# Reading a minibinder's interface with head decoration protein D

A valine sits on an exposed strand of head decoration protein D, from an unclassified Caudoviricetes phage, with hydrophobic neighbors and an arginine and aspartate nearby. An 87-residue minibinder covers this site with its second and third helices and the loop between them. All structures and binding effects here are model predictions, and experiments might show something different.

Target sequence: MPLLVKQSLRSSEPKALTFVDLDGSTDSFPYSAAQRAFLILQNSSGSPVTITLLGDEATAVNRQGITSIDVSAGKSVTVPANGSQVVDLINAGAYLTDANGMPDITGATSVISAALVTA

Starting binder: SRRKGKEILKFLEENRKDMNPFSFQILVVIIKNLFLGEDPNPGFAAPPVVIPEEEAKQFLINFVNNMRPQLGLSDKRIEAFKKLIAQ

Structure prediction before any mutation:
């Protein structure tokens, strides 16, 4: 069961980002609305792959002047064939509310690798 | 902020041939997000996020430092890139 580990950008020393292969069923990552973070995804296959990010407490969100929007289906993210995708997690926060601070990644296979980067 | 973001993207495009293609793609997305306000995965409930330009510069400089082994650029070009970002 891969658990993504925060890779802090506060260090001044150069280092390569570490990408972890997802397993497609129990992937999760630590999330806090108080910390700016990006989820970086790479797809080693020749087909696009769509994953879903979802916290177990994600519910409808209201925006001023707009009807409530149901986020319980999760945030869909498509990673292009042989390509990369980046998610700014602050933009996805409504989808990521979770009782343990550990929202899930679903829909992946091991052709998807991920790095969680925090500021 | 929009003007700075376009300036930074121009530098990346001028160096694209020397860069690792995955590193190039990742940096373009992050710069567009931080400086141009573009959400790489739009269409959901999250509102656009605006951060101070100086915070965006520092984040990008730190990100470039952490990607240095993967960039494909010489140390001289990387230092020029970071200087451009900081201006």

Each design makes one substitution in the reference, the best binder so far.

## Pro69Lys

Binder Pro69 lies in a loop against target Ala16. What happens with a flexible, charged lysine there?

Prediction: The substitution is neutral, and the reference stays. Lys69 finds no lasting partner, while binder Phe22 picks up target Gln42. The proline's contact probably contributes little.

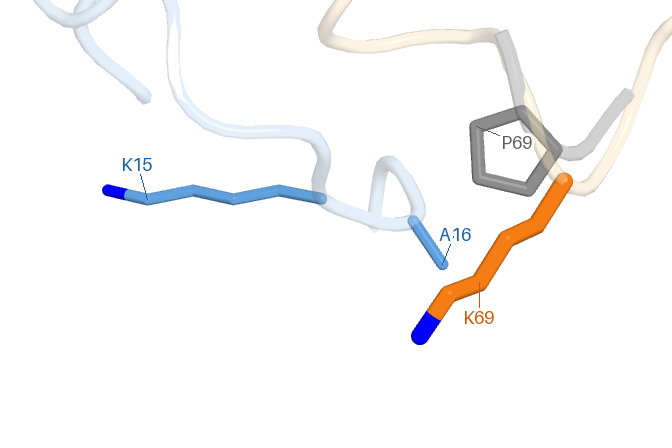
Pro69Lys beside target Lys15 and Ala16, with the old side chain gray, the new one orange and target residues blue. Only one of the repeated predictions is pictured each time, with dashes for its possible hydrogen bonds; the description keeps to bonds found in a majority of the models.

## Val29Gln

On binder helix 2, Val29 rests on target Val86, the valine at the center of the site. Does a longer, polar glutamine suit this spot?

Prediction: Val29Gln is beneficial and becomes the reference. Gln29 keeps the Val86 contact, adds target Gln85, and hydrogen-bonds to the backbone of target Ser84 and Val86. Binder Phe22 and Ile30 also gain contacts. The amide likely satisfies exposed backbone groups along the strand, which valine cannot do.

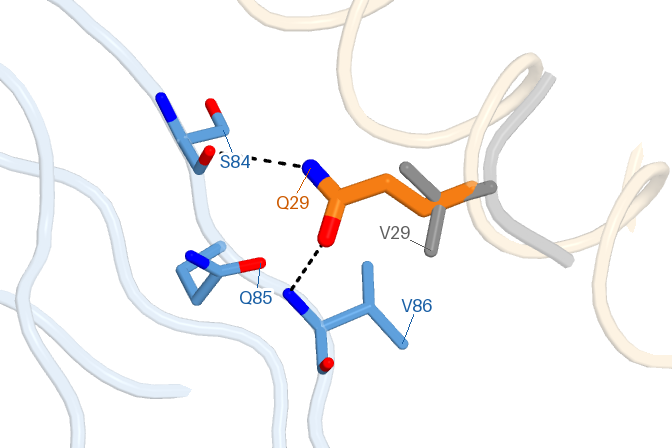
Val29Gln with target Ser84, Gln85 and Val86.

## Leu34Lys

Leu34, on binder helix 2, only grazes target Arg36 and Phe38. How does lysine fare in its place?

Prediction: The effect is strongly deleterious, so leucine stays. No reliable binding arrangement emerges, leaving the cause uncertain. Repulsion from target Arg36 is one possibility.

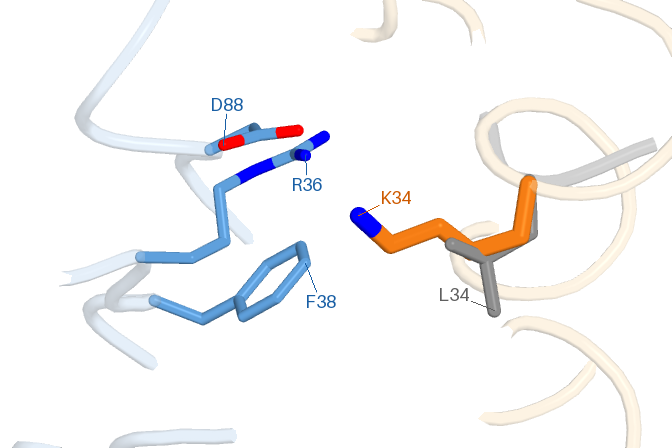
Leu34Lys near target Arg36, Phe38 and Asp88.

## Phe44Ile

The binder's loop sets Phe44 against target Ile69 and Tyr95. What comes of trading its ring for branched isoleucine?

Prediction: This design is deleterious and is set aside. Ile44 touches both residues and adds target Val71, so the list of partners does not explain the loss. A broad, flat ring may fill this patch better.

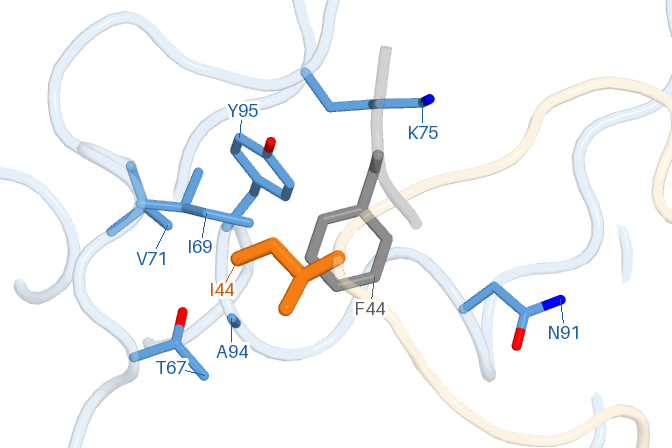
Phe44Ile among target Ile69, Val71 and Tyr95.

## Asn66Ala

Asn66, on binder helix 3, touches target Leu9 and Leu17, and its backbone hydrogen-bonds to that of Leu17. What does trimming it to alanine do?

Prediction: Asn66Ala is strongly beneficial and joins Val29Gln in the reference. Ala66 keeps just the backbone bond. Elsewhere, binder Phe22 gains target Asn43, and binder Phe44 gains target Val61 and Arg63. Alanine favors helices and may also spare the cost of burying a polar amide against leucines.

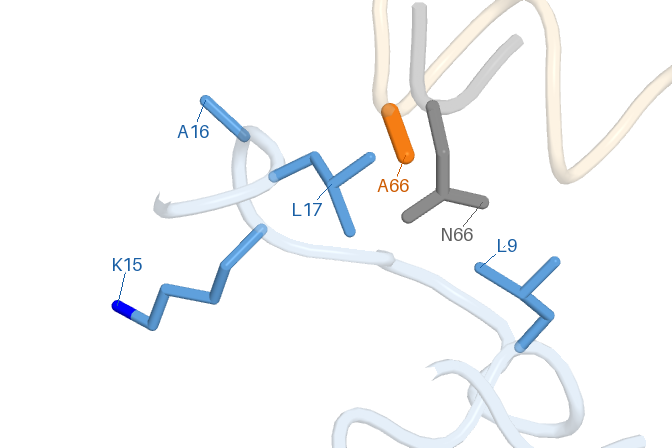
Asn66Ala beside target Leu9 and Leu17.

## Gln29Trp

Binder Gln29 bonds to the backbone of target Ser84 and Val86. How does a bulky tryptophan compare?

Prediction: Tryptophan is strongly deleterious, and glutamine remains. Trp29 touches target Val86 but forms neither bond, and binder Phe22 and Gln25 lose contacts. As with valine, hydrophobic contact seems a poor substitute for pairing with the strand, and the ring's bulk may add strain.

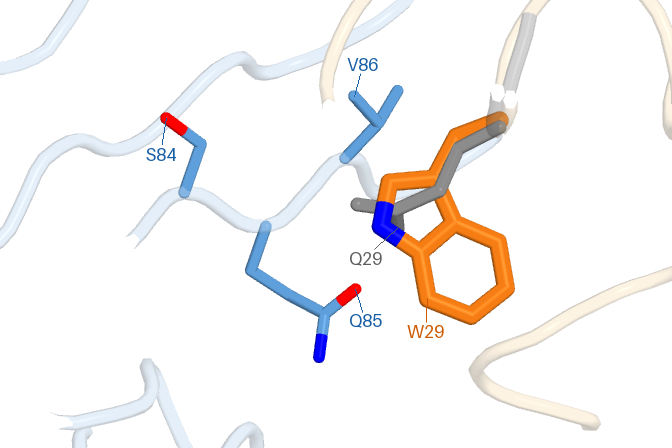
Gln29Trp against target Ser84, Gln85 and Val86.

## Ala45Val

In the binder's loop, the backbone of Ala45 hydrogen-bonds to target Arg63. Does a larger valine change anything?

Prediction: The result is neutral, leaving the reference as it is. Val45 loses that bond and leans on target Ala94, plausibly an even trade.

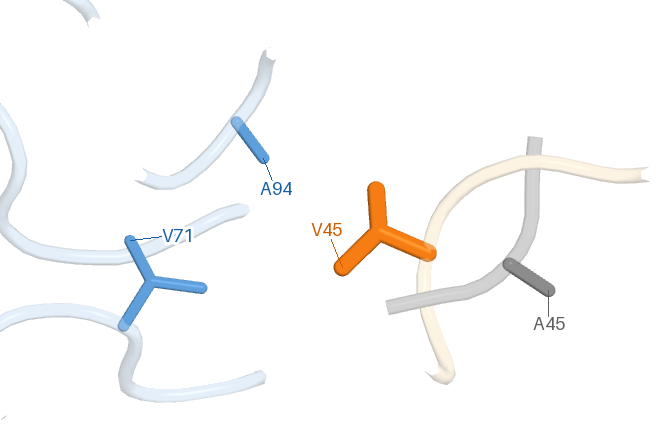
Ala45Val near target Val71 and Ala94.

## Asn33Met

Asn33, on binder helix 2, hydrogen-bonds to target Arg36 and Asp88 and touches Phe38. Is hydrophobic methionine a match for these mixed surroundings?

Prediction: Asn33Met is deleterious and is not kept. Met33 lies against target Phe38, Val86 and Asp88 without the hydrogen bonds, and binder Phe44 loses target Val61. The charged pair apparently prefers a polar partner.

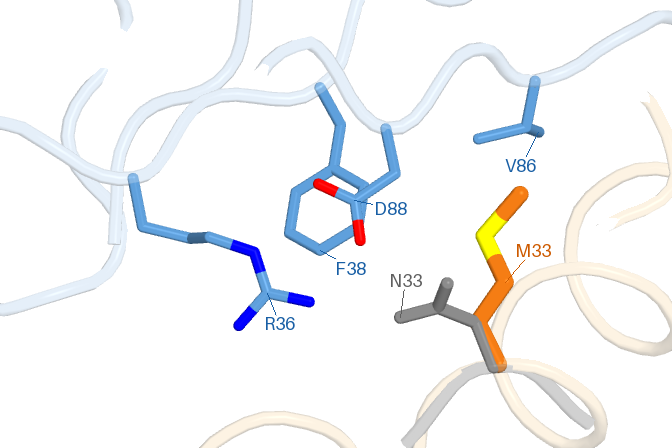
Asn33Met with target Arg36, Phe38, Val86 and Asp88.

## Phe22Thr

Phe22, on binder helix 2, spreads across target Gln42, Asn43, Asn82 and Gly83, and its backbone bonds to Ser84. What if it shrinks to threonine?

Prediction: The change is deleterious, so phenylalanine stays. Thr22 reaches only target Gln42. Binder Gln25 gains a hydrogen bond to target Ser84, but binder Gln29 loses its own, and Phe44 sheds contacts. Threonine is probably too small to span this surface.

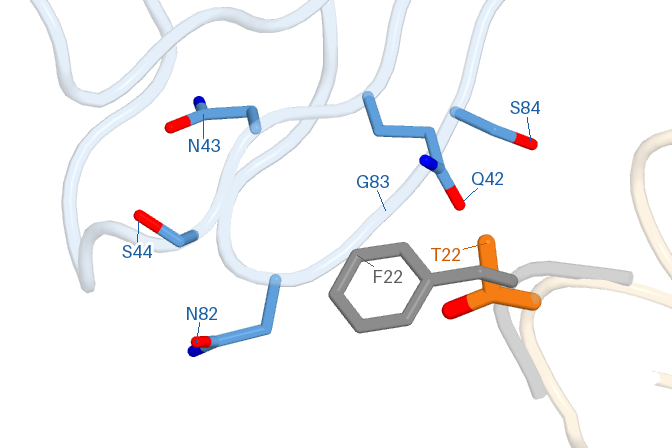
Phe22Thr beside target Gln42, Asn43, Asn82 and Gly83.

## Phe22Asn

The target residues around binder Phe22 include the amides Gln42, Asn43 and Asn82. Would another amide, asparagine, suit them?

Prediction: Asparagine is also deleterious and is dropped. Asn22 touches only target Gly83, although binder Gln25 again gains a bond to target Ser84. Both variants suggest that the ring's broad coverage matters more than matching polarity.

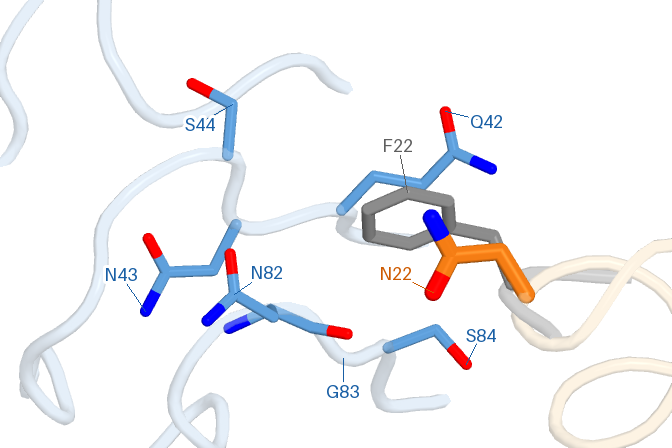
Phe22Asn near target Gln42, Asn82, Gly83 and Ser84.

## Pro42Asp

The backbone of binder loop residue Pro42 hydrogen-bonds to target Lys75. What does aspartate do next to that positive charge?

Prediction: Its effect is deleterious, and proline is retained. Asp42 only brushes Lys75, with no salt bridge to replace the lost bond. Proline's rigidity may hold the loop in position.

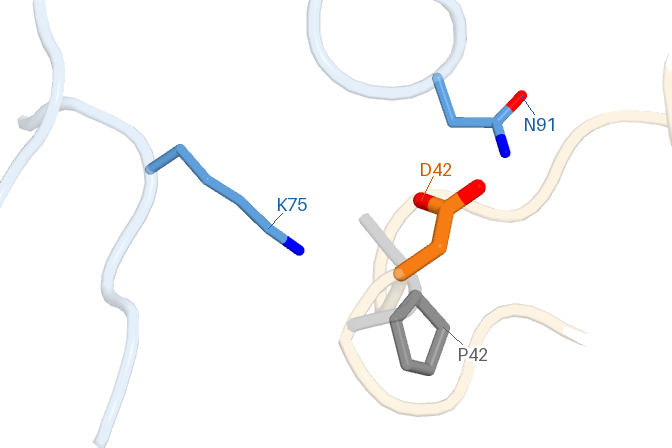
Pro42Asp with target Lys75 and Asn91.

## Asn33Lys

Binder Asn33 bridges target Arg36 and Asp88. Can a positively charged lysine take over?

Prediction: Asn33Lys is deleterious, so the reference stands. Lys33 touches target Val86 and Asp88 but forms neither hydrogen bond. Binder Asp39 loses target Asn91, and binder Phe44 shifts its contacts. Like methionine, lysine cannot both donate and accept hydrogen bonds as an amide does, a likely reason for both results.

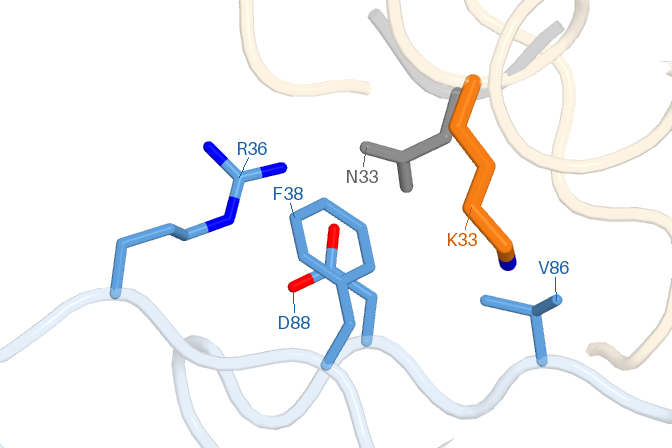
Asn33Lys among target Arg36, Val86 and Asp88.

## Phe63Leu

On binder helix 3, Phe63 meets a hydrophobic patch of target Leu9, Leu17, Ile40 and Val117. How does the smaller leucine fare?

Prediction: Leucine is beneficial and enters the reference. Leu63 itself touches only target Leu9. However, binder Gln29 gains a hydrogen bond to target Gln85, binder Pro40 reaches target Val86, and binder Phe59 reaches target Val117, while binder Ile26 and Asn41 give up contacts. Less bulk may let the helices settle more comfortably, though the contacts alone do not establish this.

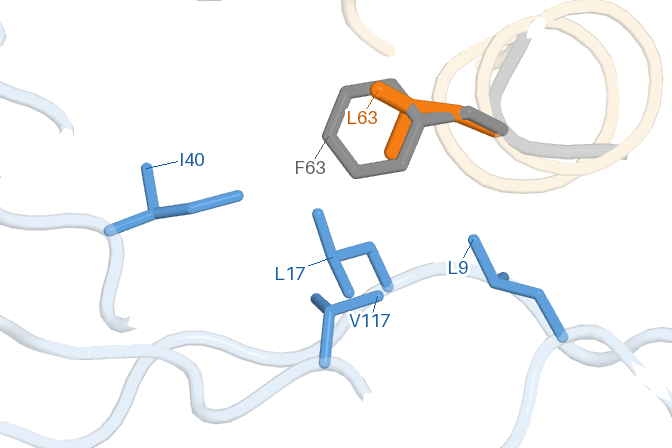
Phe63Leu facing target Leu9, Leu17, Ile40 and Val117.

## Asn41Ser

Binder loop residue Asn41 touches target Val77 and Gln85 and bonds through its backbone to Lys75. What follows from shortening it to serine?

Prediction: This substitution is neutral and is not carried forward. Ser41 keeps the backbone bond and rests on target Val87 instead. The backbone may matter more here than the choice of small polar side chain.

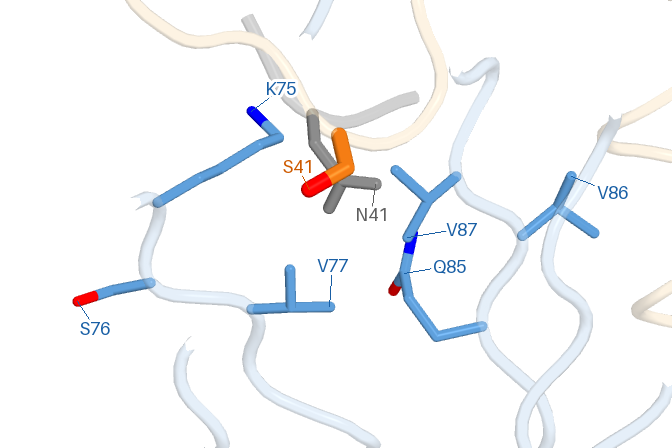
Asn41Ser near target Lys75, Val77, Gln85 and Val87.

## Ile26Leu

Ile26, on binder helix 2, sits against target Ile40 and Ser84. Does its isomer leucine behave differently?

Prediction: The swap is strongly deleterious, and isoleucine stays. Leu26 keeps Ile40 but loses Ser84, and binder Gln29 loses its bond to target Gln85. These are modest changes for so large an effect, which may reflect a fit that depends on where the side chain branches.

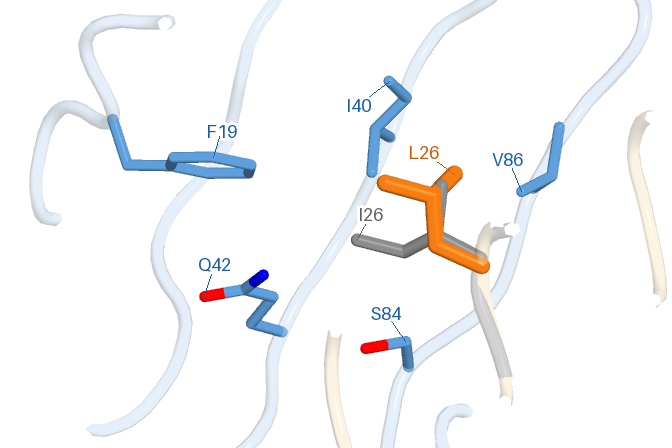
Ile26Leu with target Ile40, Ser84 and Val86.

## Leu34Lys on the updated reference

Binder Leu34 still makes only glancing contact with target Arg36 and Phe38. What does lysine do now that Ala66 and Leu63 are present?

Prediction: Leu34Lys is deleterious here too and is discarded. Lys34 lies on target Phe38 with its charge close to Arg36. Binder Gln29 and Phe59 lose their newly gained contacts, while binder Asn41 regains a bond to target Gln85. Charge repulsion would fit both lysine designs.

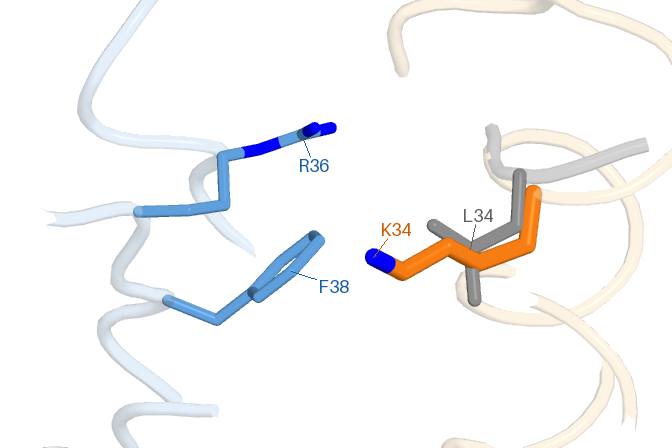
Leu34Lys beside target Arg36 and Phe38.

## Val29Gln + Phe63Leu + Asn66Ala

The best design carries these three substitutions. Together they are predicted to be strongly beneficial relative to the start, and the interface is modelled with confidence.

Final binder: SRRKGKEILKFLEENRKDMNPFSFQILVQIIKNLFLGEDPNPGFAAPPVVIPEEEAKQFLINLVNAMRPQLGLSDKRIEAFKKLIAQ

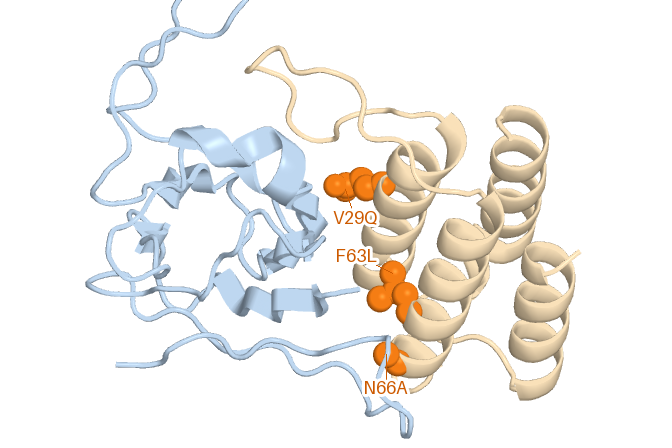
The final complex, with the target pale blue, the binder pale orange and the side chains of Val29Gln + Phe63Leu + Asn66Ala as orange spheres.

## What this target wants

On binder helix 2, the predictions favor two amides: glutamine at 29 for the target backbone at Ser84 and Val86, and asparagine at 33 for target Arg36 and Asp88. They also favor a broad ring at 22 and isoleucine's particular shape at 26.

In the binder's loop, they favor proline at 42 and phenylalanine at 44, while positions 41 and 45 tolerate the modest changes tried. On helix 3, smaller nonpolar residues do better near target Leu9 and Leu17, with leucine at 63 and alanine at 66.

The predictions argue against positive charge at binder position 34, small polar residues at 22, and trading the hydrogen bonds at 29 or 33 for bulk.